Side-chain replacements in a minibinder against a Flavihumibacter DUF4268 protein

The target is a DUF4268 domain-containing protein from an unclassified Flavihumibacter, possibly a single domain of it: MFTREEASLIKTKFFTVLGQYMQPIPSMNGGQVNWMNYRTGVKNVFFRIEAGRSYCETGMLIAQPDTTERHIFFDKCQAMAEFLPLVEGPEWIWLRNQADENEKMVSRIYSRLNGVSLFNQADWPTIISFIKPRLIALDVFWYEAKEVVL

The starting binder has 63 residues: MLSKSEILREVARRFKVAFEYFGIDPEEFLKFLEENGNVSSEDELKRLVKRYLREVRREARRQ

Co-folded model of the target and the binder:
């Protein structure tokens, strides 16, 4: 069992390692980018990476507070879904409405791998191998779609 | 080299949602493609669909 402080340190170490793996990969959207804090150029639209005790996931978080604006953005992205590269393994899930941990409604385009733990370092290669190609796919999607969506 | 019928079939299979959402008539898209001469692959078709969608969006915003 890990304390809150120990869990935070493990997360920091993991994201440092993941960042090192991603650092040499250029973005279609402008060469060198910070993959761990990816800037889409759209307020309230983010790429997110999450890893926990029994899963990891990554995807686009669409969090405009105005429901009409958020749904229009999501629906335009969904119209462009053919431009989101498929990656071997768990498929992309297109979720138009979900409450986040603060009860705010968001939309998500994400993929989830179950059965891996951030707190088992032996799982880290598997987690990284899941996240890396999906971040690249999201970057490709955004390059292809942003001029149509915005 | 894709024929006209192959292009329409791929549009209906892969890009139906996009064409419906943005109000695109596949026959108007085919007229756009005439300026390119030939479409040699599905990857080229995909790139041309993206270019056409951009132009439709730009024209819509101009109005």
């Amino acid at each position: 069992m890990f304390t809150r402080e120990e869990a935070s340190l493990i997360k920091t170490k993991f994201f440092t390692v993941l960042g090192q793996y991603m650092q040499p990969i250029p973005s279609m959207n402008g060469g060198q980018v910070n993959w761990m804090n990816y800037r889409t150029g759209v307020k309230n639209v983010f790429f997110r990476i999450e890893a926990g005790r029994s899963y990891c996931e990554t995807g686009m978080l669409i969090a405009q507070p105005d429901t009409t604006e958020r749904h229009i953005f999501f629906d335009k992205c969904q119209a462009m879904a053919e431009f989101l590269p498929l990656v071997e393994g768990p498929e992309w899930i297109w979720l138009r409405n979900q409450a986040d941990e603060n009860e705010k409604m968001v939309s998500r385009i994400y993929s989830r791998l179950n059965g891996v733990s951030l707190f088992n370092q032996a799982d880290w290669p598997t987690i990284i191998s899941f996240i890396k190609p999906r971040l690249i796919a999201l970057d490709v999607f955004w390059y292809e779609a942003k001029e149509v969506v915005l | 080299m894709l024929s006209k019928s192959e292009i329409l079939r791929e549009v209906a299979r892969r890009f139906k949602v996009a064409f419906e959402y943005f109000g695109i008539d596949p026959e108007e898209f085919l007229k756009f493609l005439e300026e390119n001469g030939n479409v040699s692959s599905e990857d080229e078709l995909k790139r041309l669909v993206k270019r056409y969608l951009r132009e439709v969006r730009r024209e819509a915003r101009r109005q």

The site on the target consists of the helical residues Ile72, Asp75, Lys76, Ala79, Met80, Glu82, Phe83, Tyr143, Glu144, Glu147 and Val148, plus Leu150 in the loop that ends the chain. It combines nonpolar surface with several acidic side chains, and the binder meets it with helices 1 and 3. Every structure and binding effect described here is computed, and none has been measured. Each design is built on and compared with the reference, the best design up to that point, which is initially the starting binder.

Design 1. Replacing binder Arg14 with Lys and Phe15 with Tyr gives a much poorer predicted binder. In the reference, these helix 1 residues both lie against target Glu82, with Arg14 forming a salt bridge and Phe15 also touching target Phe83. The variant has no reliably modelled binding position. Lysine changes the reach of the charge and tyrosine adds a hydroxyl to a nonpolar contact, so either could be responsible.

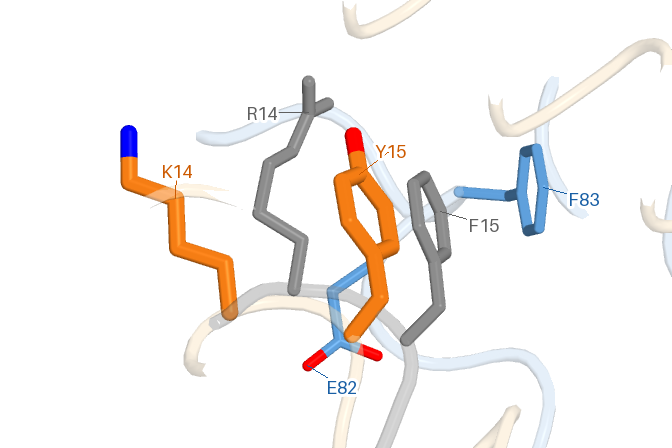
Binder Arg14 to Lys and Phe15 to Tyr beside target Glu82 and Phe83, with old side chains in gray, new ones in orange and target residues in blue. Throughout, dashed lines are the polar contacts of just the one model drawn; a bond that most other predictions lack is treated as absent in the text.

Design 2. Changing binder Val17 to Ala is expected to help. Valine on helix 1 only grazes target Gln78 and Ala79, and alanine keeps just the light touch on Ala79. With no contact gained, the benefit may come from alanine's stronger preference for a helix or from reduced bulk at the edge of the interface. This design becomes the reference.

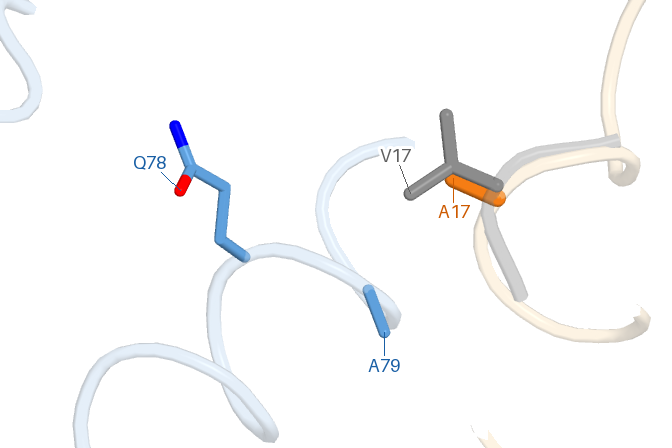
Binder Val17 to Ala, with target Gln78 and Ala79.

Design 3. With binder Pro26 changed to Val and Leu48 to Met, predicted affinity rises. Position 26 is in helix 2 and position 48 in helix 3, and neither makes lasting contact with the target before or after. The contacts therefore do not explain the gain. An effect on the binder's own fold is possible, but it cannot be assigned to either replacement. Both are carried forward in the new reference.

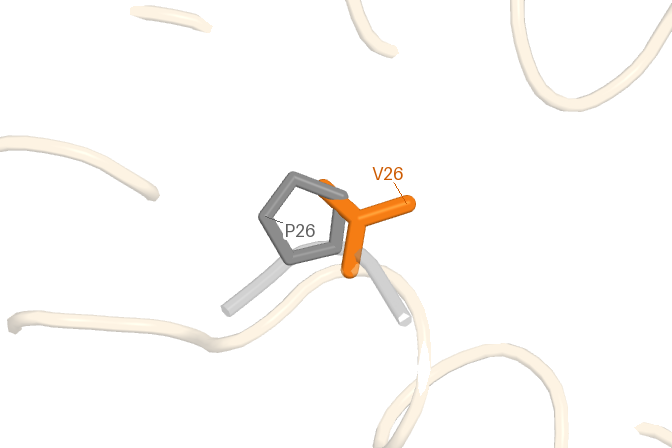
Binder Pro26 to Val, with no target residue near enough to be drawn.

Design 4. Binder Arg14 to Lys, this time alone, underperforms in silico. Lysine still rests against target Glu82, but the salt bridge is gone. Arginine's longer side chain and broad guanidinium group probably reach the carboxylate in a way that lysine's amine does not. The loss is milder than in design 1, which suggests that Tyr15 added to the damage there, although the reference has since changed.

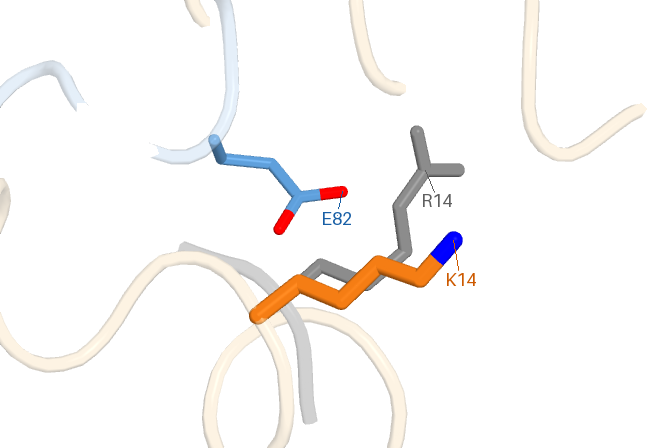
Binder Arg14 to Lys, with target Glu82.

Design 5. Changing binder Phe15 to Met and Leu53 to Phe is predicted to impair binding severely. In the reference, Phe15 covers target Glu82 and Phe83, while Leu53 on helix 3 fits against target Met80 and Val148. The variant cannot be placed on the target with confidence. Both new residues are hydrophobic, so shape is the likely problem, whether from losing the flat ring at 15, crowding position 53, or both.

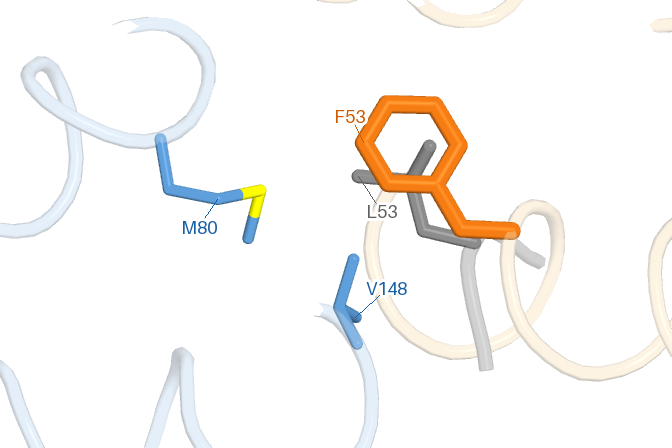
Binder Leu53 to Phe, with target Met80 and Val148.

Design 6. When binder Tyr21 goes to Lys and Phe22 to Asp, predicted affinity falls sharply. The reference lays Tyr21 along target Asp75, Lys76 and Ala79, and Phe22 against target Lys76, Met80 and Val148. No dependable complex emerges for the variant. The new charges might seem to complement target Asp75 and Lys76, but the pair removes both helix 1 rings and probably puts a carboxylate against nonpolar surface. Their separate effects are unresolved.

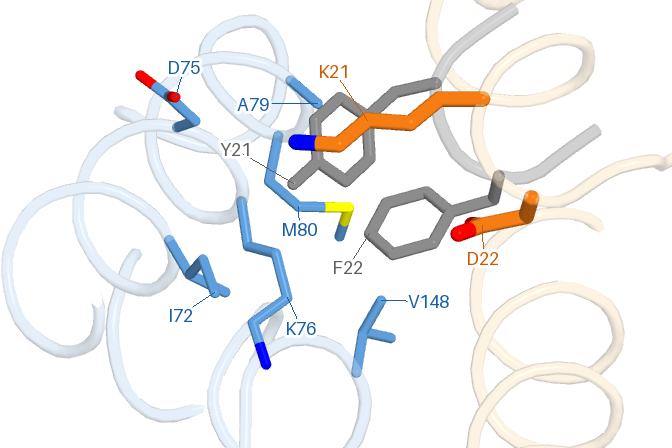
Binder Tyr21 to Lys and Phe22 to Asp, laid onto the earlier design's pose, with target Ile72, Asp75, Lys76, Ala79, Met80 and Val148.

Design 7. Binder Ala18 to Glu together with Tyr21 to Phe makes a far poorer predicted binder. Ala18 on helix 1 lightly touches target Ala79 in the reference, and Tyr21 leans on the same target helix. The variant's placement is uncertain. Glutamate may be too large and too charged for that close approach, but the simultaneous loss of the tyrosine hydroxyl could also matter.

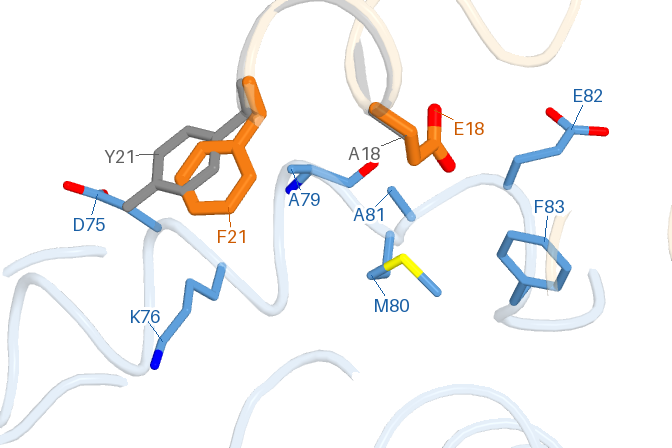
Binder Ala18 to Glu and Tyr21 to Phe, laid onto the earlier design's pose, with target Asp75, Lys76 and Ala79 through Phe83.

Design 8. On its own, binder Tyr21 to Glu is expected to hurt badly. The ring that spans target Asp75, Lys76 and Ala79 is removed, and no trustworthy binding position remains. Glutamate could in principle pair with Lys76, but it offers less packing surface and may be repelled by Asp75. This isolates position 21 as sensitive, without showing whether tyrosine's hydroxyl is needed as well as its ring.

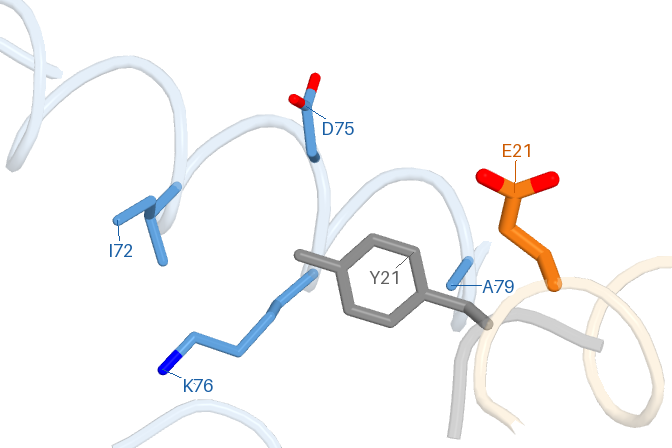
Binder Tyr21 to Glu, laid onto the earlier design's pose, with target Ile72, Asp75, Lys76 and Ala79.

Design 9. Replacing binder Arg61 with Tyr lowers predicted affinity. From the end of helix 3, the arginine hydrogen-bonds to the backbone of target Leu150, whereas tyrosine makes no persistent contact. A long, flexible, positively charged donor appears better suited to the exposed backbone at the end of the target chain.

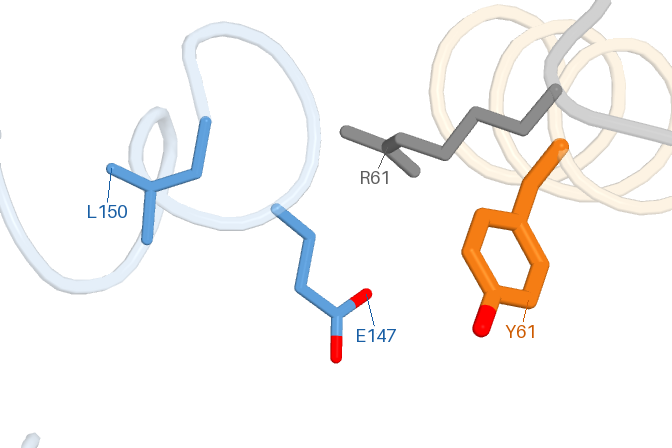
Binder Arg61 to Tyr, with target Glu147 and Leu150.

Design 10. Binder Phe22 to Val underperforms by a wide margin in silico. The reference ring bridges target Lys76, Met80 and Val148, and with valine the modelled complex becomes unreliable. Valine is nonpolar but short and less comfortable in a helix, and it probably cannot fill the space between these target residues.

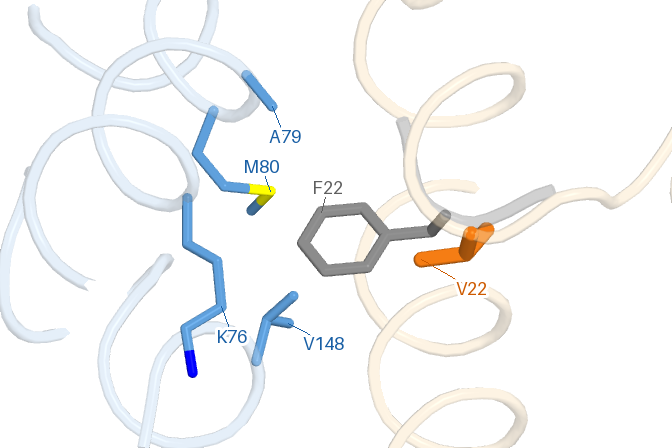
Binder Phe22 to Val, laid onto the earlier design's pose, with target Lys76, Ala79, Met80 and Val148.

Design 11. Changing binder Phe22 to Leu is predicted to impair binding greatly. Again there is no credible placement to replace the ring's contacts with target Lys76, Met80 and Val148. Leucine is larger than valine and favors helices, so the two results together suggest that this spot needs the size and flat shape of phenylalanine, beyond simple hydrophobicity.

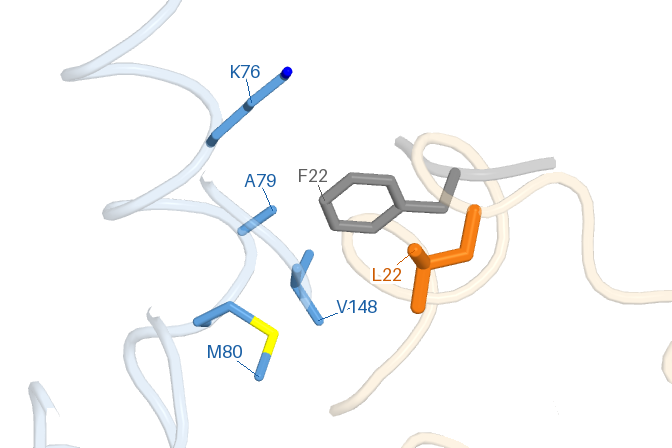
Binder Phe22 to Leu, with target Lys76, Ala79, Met80 and Val148.

Design 12. With binder Arg54 changed to Lys, predicted affinity is essentially unchanged. Both versions of this helix 3 residue lie against target Glu147 and form a salt bridge with it. Lysine lacks arginine's hydrogen bond to the target Tyr143 backbone, at little apparent cost. Keeping the salt bridge may be why this exchange is tolerated here and not at position 14. The reference retains Arg54.

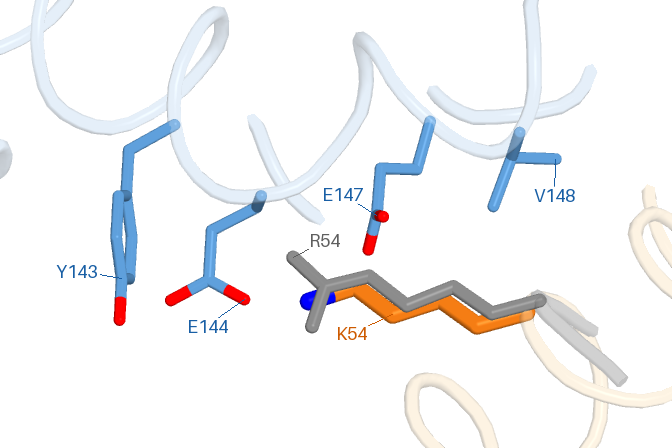
Binder Arg54 to Lys, with target Tyr143, Glu144, Glu147 and Val148.

Design 13. Binder Arg14 to Tyr yields a much poorer predicted binder. The side chain that pairs with target Glu82 gives way to a neutral ring, and the binder's position can no longer be modelled confidently. Bulk and a hydroxyl seem to be no substitute for arginine's charge and reach.

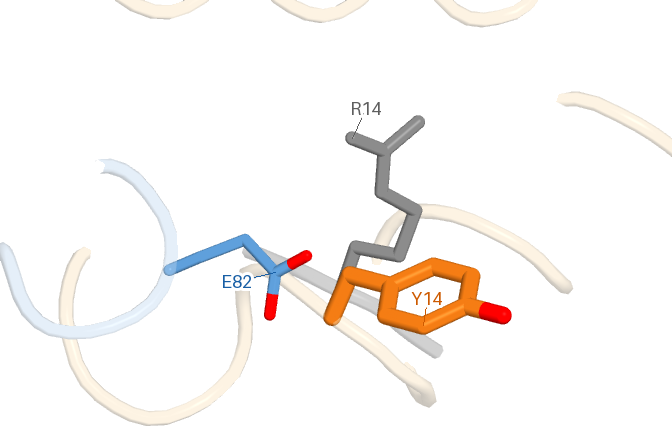
Binder Arg14 to Tyr, with target Glu82.

Design 14. Changing binder Arg14 to Gly makes predicted affinity fall steeply. Glycine only brushes target Glu82, which now forms a salt bridge with binder Arg13 instead. Elsewhere, binder Arg54 loses its hydrogen bond to the target Tyr143 backbone. The neighboring arginine evidently does not compensate, perhaps because the packing at 14 is lost and glycine also weakens the helix.

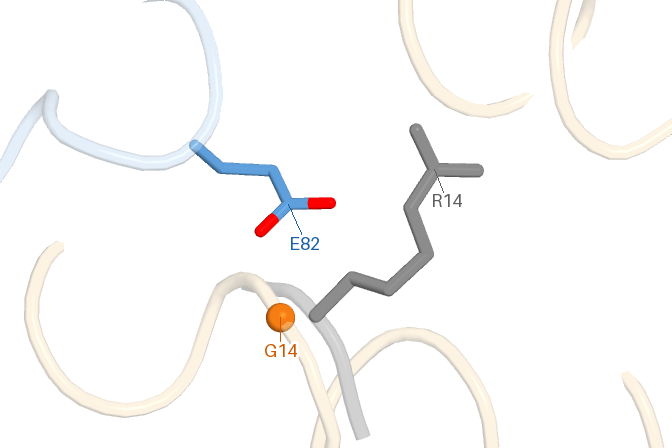
Binder Arg14 to Gly, with target Glu82.

Design 15. Replacing binder Lys50 with Leu is predicted to improve binding. The lysine on helix 3 lies against target Phe83 and Glu144 and forms a salt bridge with the latter. Leucine gives up the salt bridge but still contacts both residues, and binder Arg54 gains a hydrogen bond to the Glu144 backbone. A nonpolar side chain beside the Phe83 ring is plausibly worth more than this charge pair. The design becomes the reference.

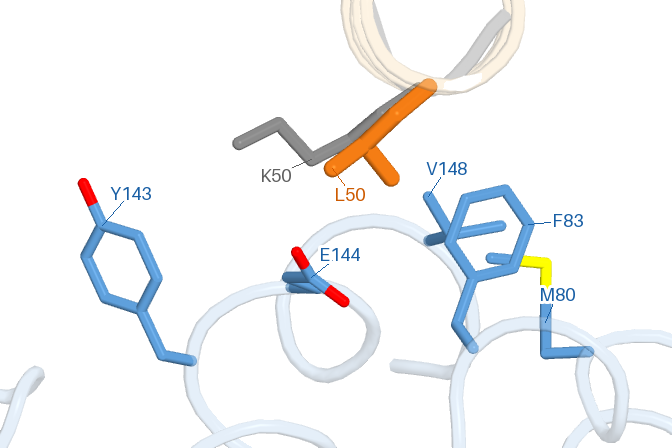
Binder Lys50 to Leu, with target Met80, Phe83, Tyr143, Glu144 and Val148.

Design 16. Binder Ala17 to Gly combined with Arg57 to Gly underperforms in silico. Position 17 keeps its faint contact with target Ala79, and binder Phe22 now touches that residue too. On helix 3, Arg57 lies against target Val148 and hydrogen-bonds to the backbones of Val148 and Leu150, and glycine loses all of this. Those losses may outweigh relief from the like charge of nearby target Lys76. Either glycine could also destabilize its helix, so the cost cannot be pinned on Arg57 alone.

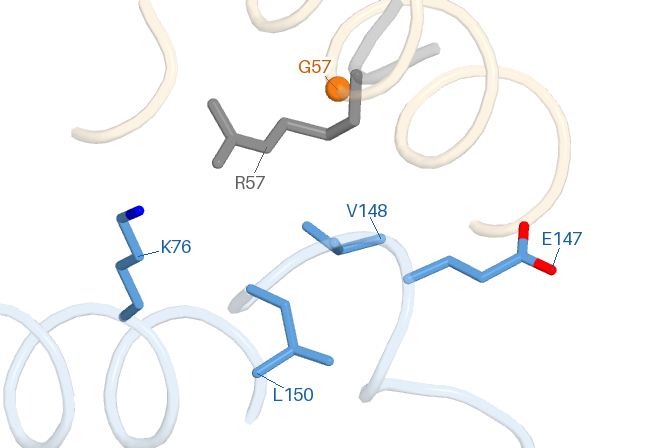
Binder Arg57 to Gly, with target Lys76, Glu147, Val148 and Leu150.

The best design overall is design 15, which carries Val17 to Ala, Pro26 to Val, Leu48 to Met and Lys50 to Leu. It is a far better predicted binder than the start, with a confidently modelled interface.

Its sequence is: MLSKSEILREVARRFKAAFEYFGIDVEEFLKFLEENGNVSSEDELKRMVLRYLREVRREARRQ

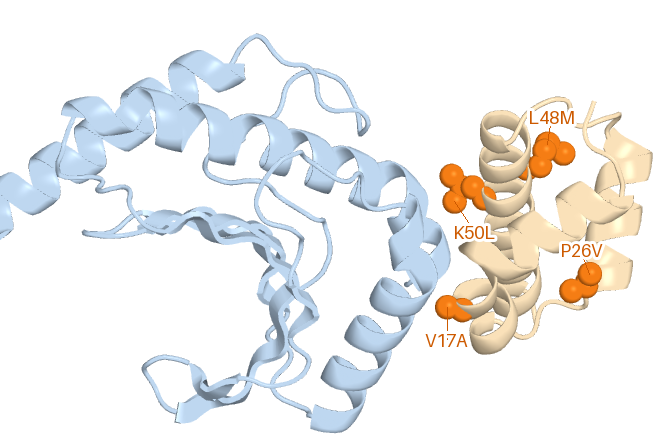
The whole final complex, with the target in pale blue, the binder in pale orange and the side chains that differ from the start as orange spheres.

For this target, the predictions favor a closely fitted nonpolar center bordered by basic side chains. On binder helix 1, they favor arginine at 14 for target Glu82, tyrosine at 21 along target Asp75, Lys76 and Ala79, and phenylalanine at 22 against target Met80 and Val148. Alanine is preferred to valine at 17. Binder Phe15, Ala18 and Leu53 are sensible to keep, though each changes only alongside another residue. Binder Val26 and Met48 are favored as a pair, for reasons the interface does not reveal.

On helix 3, the predictions favor leucine over lysine at 50, beside target Phe83, and accept arginine or lysine at 54, near target Glu147. Arginine at 61, and less certainly at 57, suits the backbone at the end of the target chain. Binder Lys46 on target Phe83 and the salt bridge from binder Arg58 to target Glu147 remain untested. The changes to avoid, on these predictions, are giving up arginine at 14 or 61, putting a charge in place of the rings at 21 and 22, and shrinking Phe22 even to another hydrophobic residue.